User: A glutamate sits amid isoleucines and a valine on one helical face of my target, a MarR-type helix-turn-helix protein from unclassified Lachnospiraceae. I have a 67-residue minibinder designed for that site.

Target: MTPYLSQKQNQLNRLNKALSEFYHDICVQIGSSDSVFDIFYAIIALGDGCCQKDICDYAFTSKQTIHSAIHRLEKEGFLYLKSAKGREMQIFLTPKGISFSEEKIVPVIDMENQVCSGMNANELDTLLLLTEQYLCQLRAQAANLPFYIQDEKKT

Starting binder: SLDQEAFDRAKAWLQEQRAAGDPSSEGVLRLRMTEIIYAIFAEAGVPEREWPARAFSIVKRVVKELS

In silico complex, binder last:
Amino acid sequence: MTPYLSQKQNQLNRLNKALSEFYHDICVQIGSSDSVFDIFYAIIALGDGCCQKDICDYAFTSKQTIHSAIHRLEKEGFLYLKSAKGREMQIFLTPKGISFSEEKIVPVIDMENQVCSGMNANELDTLLLLTEQYLCQLRAQAANLPFYIQDEKKT
Amino acid sequence: SLDQEAFDRAKAWLQEQRAAGDPSSEGVLRLRMTEIIYAIFAEAGVPEREWPARAFSIVKRVVKELS
């Protein structure tokens, strides 16, 4: 069978899938859903007091899934939600949320830091640059699609 | 005051981690300072509904002062 997909694009697709599966496997072993993992990771990265919009902008999971998961986590005692005058709900970790983060999330962050520190810094910088360039090229070519609406919140 | 005690202890802890060369990310350091402050509030009997805003404010001040 002759593929209509370029070999390089197919390899990129397989790498993206493998990365997604890697983190999904971590979530399975933690005993957490992907969305719960993403929320805690985002809170640690962004800091306490972030709002749901900040988490949605950071995480890979849909806005609707994040909204329902945050309210479930509050109900289960992992999060405090506090409204500020004229602002969206701010999200804070409870002691239970901190304990979960220390046991399940922080070790993953530490692992990622070890990976980055163990790799050549110039090669990591190149990877970041080329990944950004690939995304920019996709966005540029997507403008030629008749159904595509440019993402207005990027840069 | 209690918040000043919490500030002083979180600040001392952060200074100690930096002197020891702790490689932890900023987010992990904030989480651990929050944990310290919550323990202080729990011991003092502060109602839990007050913890998040007060701890957030204290951590923010510690980070700013040591930046």

How do they fit together?

Expert: All the structures and binding effects here are computed, and none is measured. That glutamate is the target's Glu102. The binder's second helix lies across it and the neighbouring Ile44, Pro95, Ile98 and Val106, while its third helix meets the target's strand residues Tyr80 and Phe92. Each variant is compared with the incumbent, the best design so far.

User: What do Y38F and E48D do together in the binder?

Expert: The variant scores below the starting design. In the original, Tyr38 on the second helix rests against the target's Tyr80, Thr94, Pro95 and Ile98 and hydrogen-bonds to the Leu93 backbone. The binder's Glu48, on the third helix, hydrogen-bonds to Tyr80. Removing a hydroxyl and shortening the acid could disturb both bonds, but the variant has no reliable pose to show this.

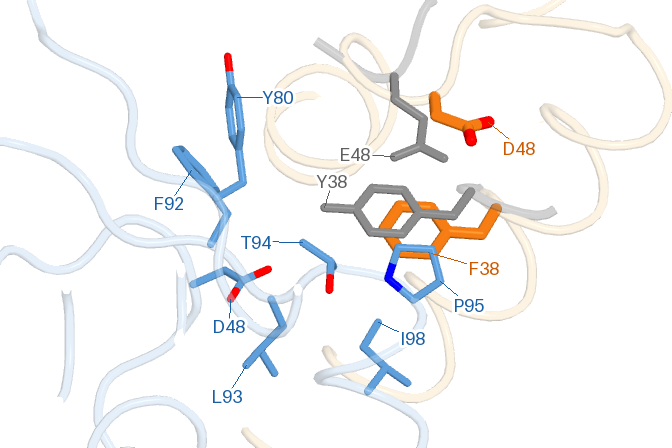
Y38F and E48D near the target's Tyr80, Leu93 and Pro95, with old side chains gray, new ones orange and target residues blue. Throughout, dashed lines are the polar contacts of just the one model drawn; the discussion ignores those that don't recur across predictions.

User: And L31H with E48D?

Expert: Predicted affinity falls sharply. Leu31, on the second helix, normally nestles against the target's Ile44, Ile98 and Glu102, where a polar ring may fit poorly. The binding mode becomes uncertain, and neither substitution can be blamed alone.

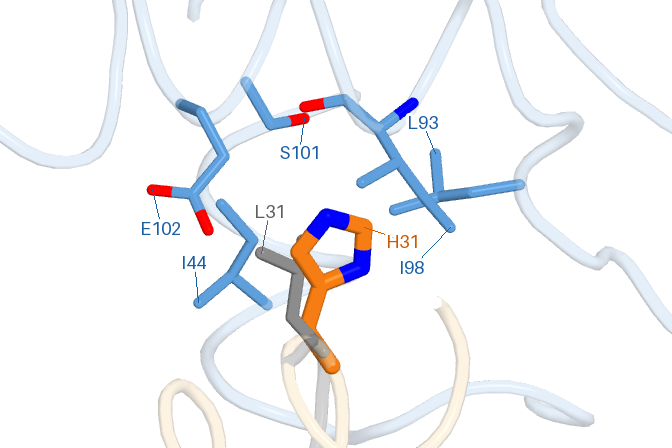
L31H laid onto the earlier design's pose, by the target's Ile44, Ile98 and Glu102.

User: What about R49D, on the third helix?

Expert: It is predicted to boost binding. Arg49 only grazes the target's Lys82, whereas Asp49 makes a backbone hydrogen bond with it. Swapping a positive charge for a negative one beside a lysine plausibly eases the approach. This variant becomes the incumbent.

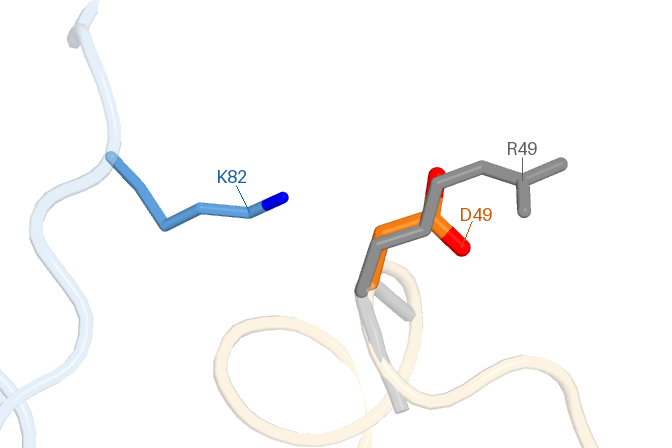
R49D beside the target's Lys82.

User: Suppose L31I and Y38F come together.

Expert: The pair is expected to hurt badly. Isoleucine branches closer to the backbone than leucine, and phenylalanine cannot hydrogen-bond to the target's Leu93. Either might matter, but the model settles on no clear arrangement.

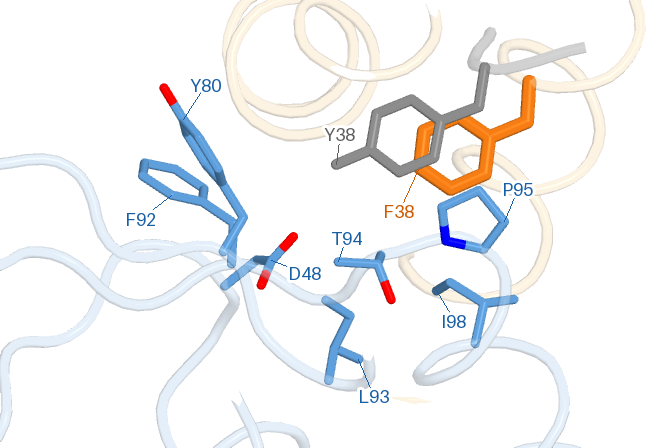
Y38F among the target's Tyr80, Leu93, Pro95 and Ile98.

User: How does E35K, on the second helix, fare?

Expert: The modelled interaction gets much stronger. Glu35 lies against the target's Ile98, with its negative charge close to Glu102. Lys35 keeps the Ile98 contact, leans on Glu102 and forms a salt bridge with it, apparently turning repulsion into attraction. The binder's Leu31 also reaches the target's Leu93, though Arg32 stops packing against Glu102. E35K joins R49D in the incumbent.

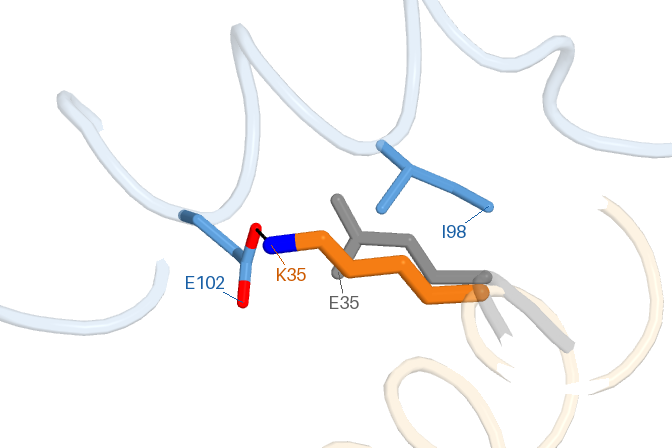
E35K with the target's Ile98 and Glu102.

User: What happens with R32V, a turn away?

Expert: Predicted affinity falls. Arg32 still has its own salt bridge to the target's Glu102, and the short, neutral valine hardly reaches that residue. Leu31 loses Leu93 too. The glutamate seems to benefit from both positive partners.

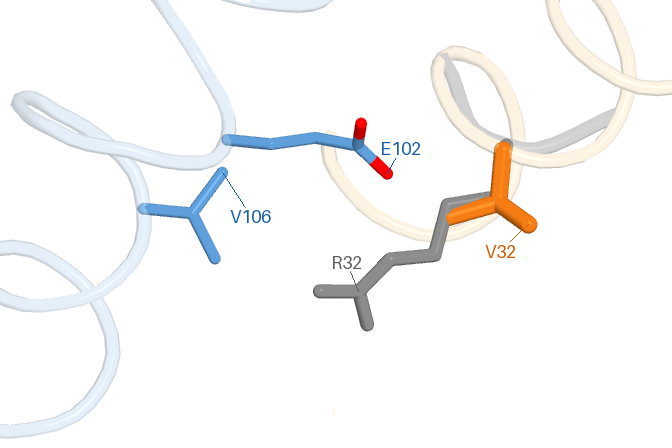
R32V near the target's Glu102 and Val106.

User: And L31Q?

Expert: It scores far below the incumbent. Gln31 touches the target's Leu93 and hydrogen-bonds to Ser101, but gives up leucine's contacts with Ile44, Ile98 and Glu102. Arg32's salt bridge also goes. The new hydrogen bond looks like a poor trade for filling a largely nonpolar hollow.

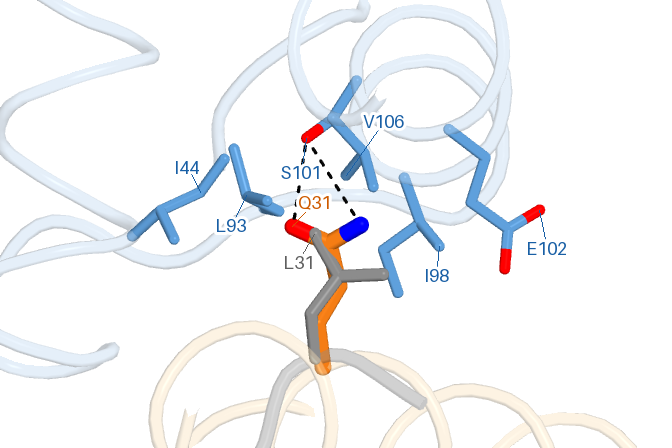
L31Q among the target's Ile44, Leu93, Ile98, Ser101 and Glu102.

User: What does Y38E do?

Expert: It is predicted to diminish binding greatly, and no dependable pose emerges. A charged carboxylate is probably a poor replacement for a ring lying on the target's Pro95 and Ile98.

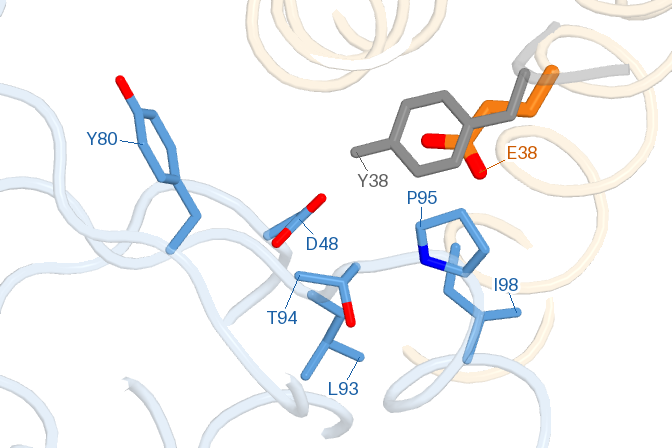
Y38E near the target's Tyr80, Leu93, Pro95 and Ile98.

User: How about L31P?

Expert: The modelled interaction gets far weaker, leaving the binder's placement uncertain. Proline lacks leucine's reach toward the target's Ile44 and Leu93. It also lacks the backbone NH that a helix uses for hydrogen bonding, so it may distort this one.

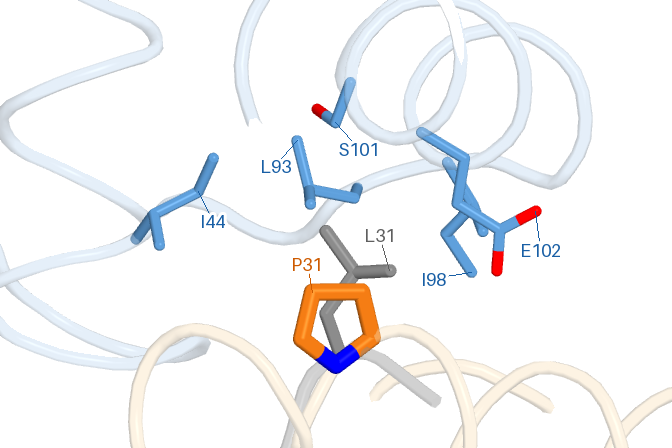
L31P by the target's Ile44, Leu93 and Ile98.

User: And K35P?

Expert: Predicted affinity drops steeply. Pro35 still touches the target's Ile98, but the salt bridge to Glu102 is gone. The binder's Leu31 trades Ile44 and Leu93 for Ser101, Arg32 settles against Glu102, and Trp51 leaves the target's Pro95. Such scattered changes suggest a shifted helix as well as a lost charge.

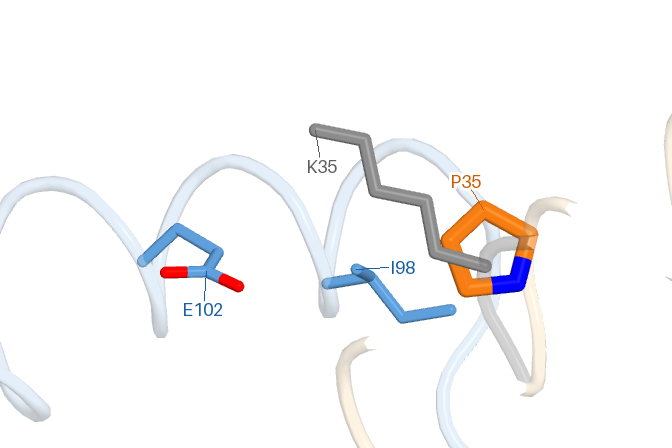
K35P beside the target's Ile98 and Glu102.

User: What about G27L, earlier in that helix?

Expert: It is expected to hurt. Like the glycine, Leu27 merely brushes the target's Ile44, while Leu31 loses Ile44, Leu93 and Glu102. The added bulk may push Leu31 out of its seat.

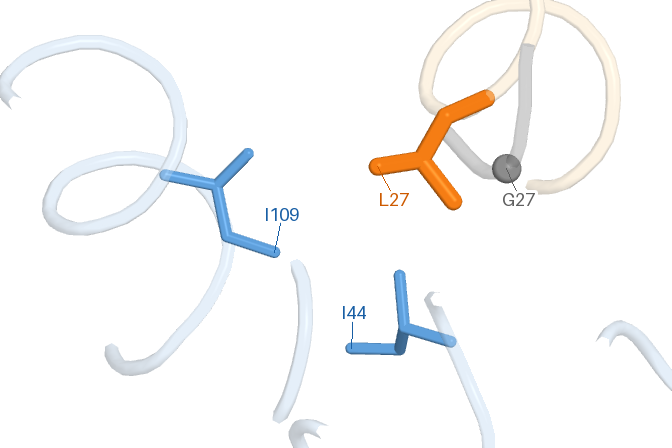
G27L near the target's Ile44 and Ile109.

User: How does Y38L compare?

Expert: It scores below the incumbent. Of tyrosine's partners on the target, leucine keeps only Pro95, and the backbone hydrogen bond disappears. Leu31 also slips off Leu93. Being hydrophobic appears insufficient here.

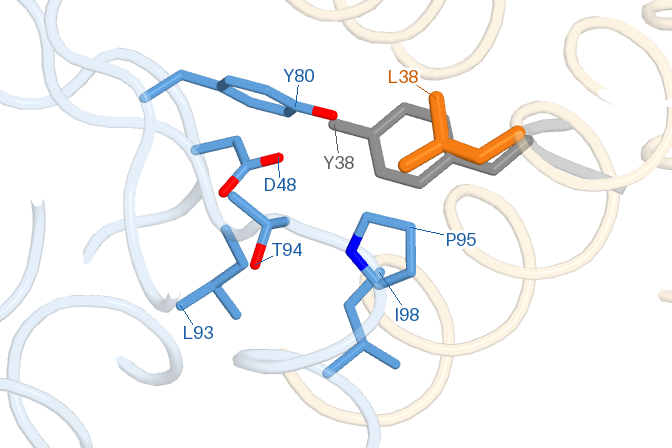
Y38L by the target's Tyr80, Leu93, Pro95 and Ile98.

User: And Y38M?

Expert: Predicted affinity falls a long way, with no trustworthy pose to inspect. Methionine is long and flexible, but offers neither the flat ring nor the hydroxyl, which may explain the loss.

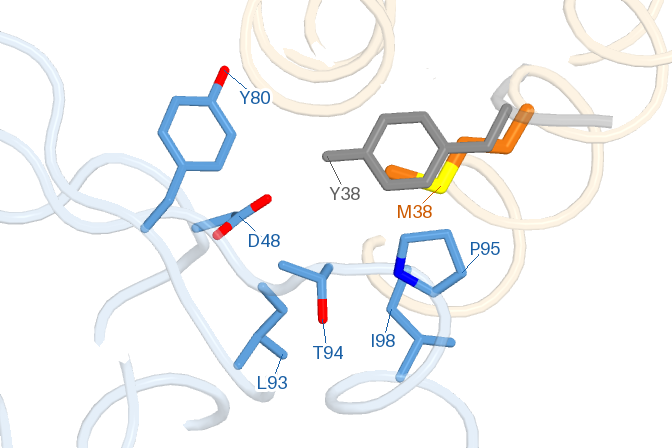
Y38M near the target's Tyr80, Leu93 and Pro95.

User: What does Y38F do on its own?

Expert: The modelled interaction gets much weaker. Phe38 stays on the target's Pro95 and Ile98 but loses Tyr80, Thr94 and the bond to Leu93. Elsewhere, Leu31 leaves Leu93, Lys35 stops packing against Glu102, and the binder's Glu48 loses its bond to Tyr80. Only a hydroxyl is removed, so that group probably helps position the wider interface. The contacts do not explain why leucine costs less than phenylalanine.

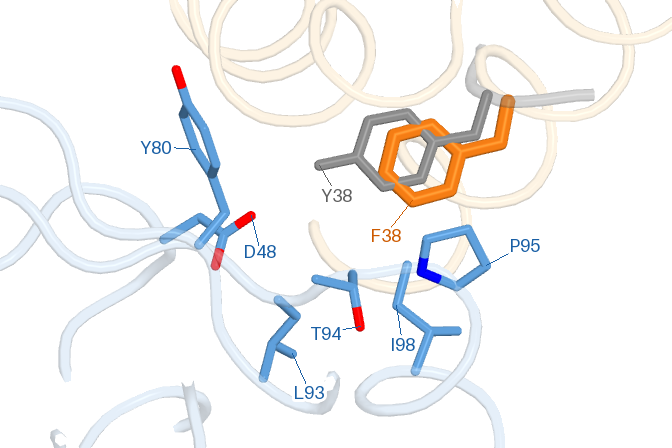
Y38F alone, with the target's Tyr80, Leu93, Thr94, Pro95 and Ile98.

User: What if R32K accompanies Y38L?

Expert: The variant scores far below the incumbent. Lysine keeps the charge facing the target's Glu102 but is shorter than arginine. Y38L alone loses less, hinting that R32K adds a cost, though it is never tested singly and the pose is unresolved.

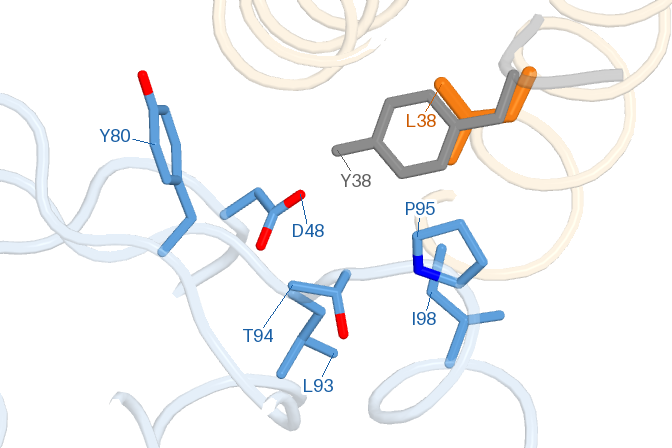
Y38L with the target's Tyr80, Pro95 and Ile98.

User: And G27Y?

Expert: It is predicted to diminish binding. Tyr27 gains real contact with the target's Ile44, where glycine has almost none, but Leu31 again loses Ile44, Leu93 and Glu102. Both larger residues at position 27 seem to crowd their neighbour.

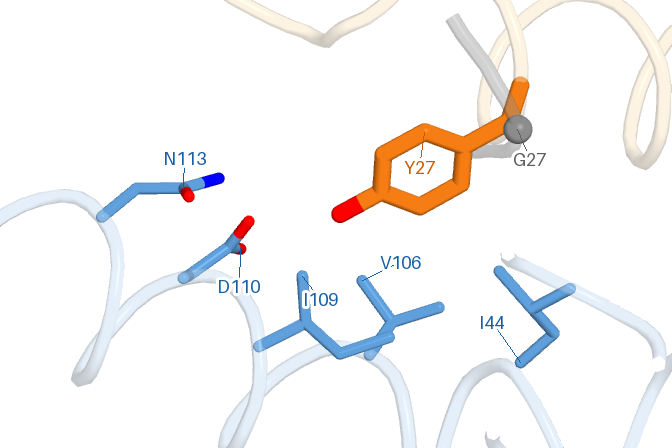
G27Y near the target's Ile44, Val106 and Ile109.

User: What about D49E with A53E, on the third helix?

Expert: The pair is expected to help. Glu49 preserves the backbone hydrogen bond with the target's Lys82, and Glu53 rests against that lysine, whereas Ala53 has no consistent partner. Extra reach and negative charge plausibly suit Lys82, but neither substitution is isolated. Both enter the incumbent.

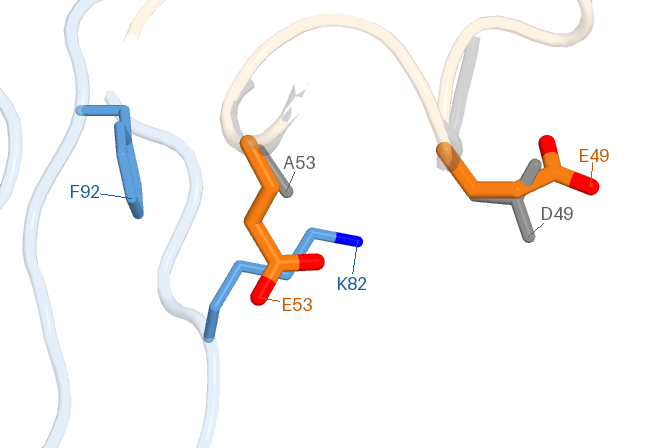
D49E and A53E by the target's Lys82 and Phe92.

User: How does Y38F fare in this background?

Expert: Predicted affinity falls sharply. Phe38 holds the target's Thr94, Pro95 and Ile98, but loses Tyr80 and the Leu93 hydrogen bond. The binder's Val28 leaves Ile109, Leu31 leaves Leu93, and Lys35 no longer packs against Glu102. A new salt bridge from Glu53 to Lys82 does not compensate, which again points to the hydroxyl.

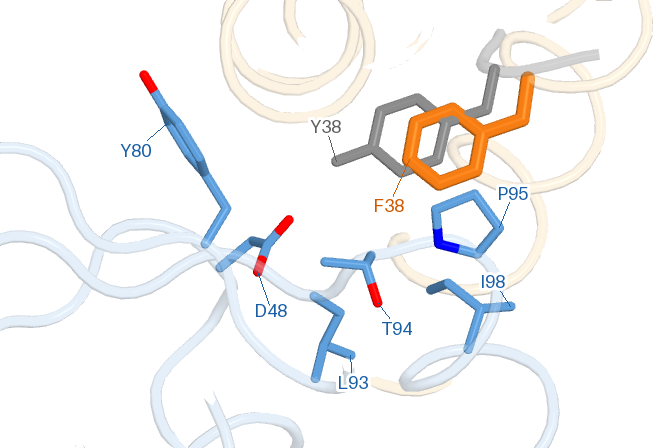
Y38F among the target's Tyr80, Leu93, Thr94, Pro95 and Ile98.

User: Which design is best overall?

Expert: The one carrying E35K, R49E and A53E. It scores far above the starting design, and its interface is predicted with confidence.

Final binder: SLDQEAFDRAKAWLQEQRAAGDPSSEGVLRLRMTKIIYAIFAEAGVPEEEWPERAFSIVKRVVKELS

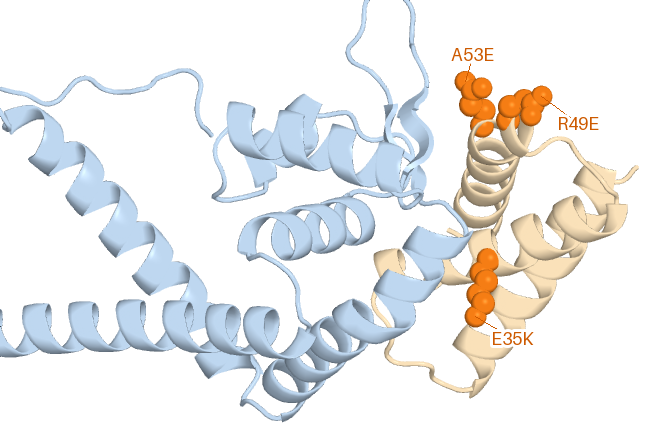
The whole final complex, with the target pale blue, the binder pale orange and side chains that differ from the start as orange spheres.

User: So what does this target want from a binder?

Expert: The predictions favor two anchors on the second helix. Leu31 fills the hollow by the target's Ile44, Leu93 and Ile98. Tyr38 lays its ring on Pro95 and Ile98 and hydrogen-bonds to the Leu93 backbone. They also favor matched charges: the binder's Arg32 and Lys35 facing Glu102, and acidic residues at positions 49 and 53 near Lys82.

Around these, the binder's Val28 covers Val106 and Ile109, Thr34 meets Ile98, and Glu48 bonds to Tyr80. Its Trp51, Pro52 and Phe56 add packing around the target's Pro95 and Phe92. None of these is tested alone, so their importance is less certain.

The predictions disfavor a negative charge at binder position 35, a short neutral residue at 32, bulk at 27, polar residues at 31, proline in the middle of the second helix, and every tested replacement for Tyr38, even phenylalanine.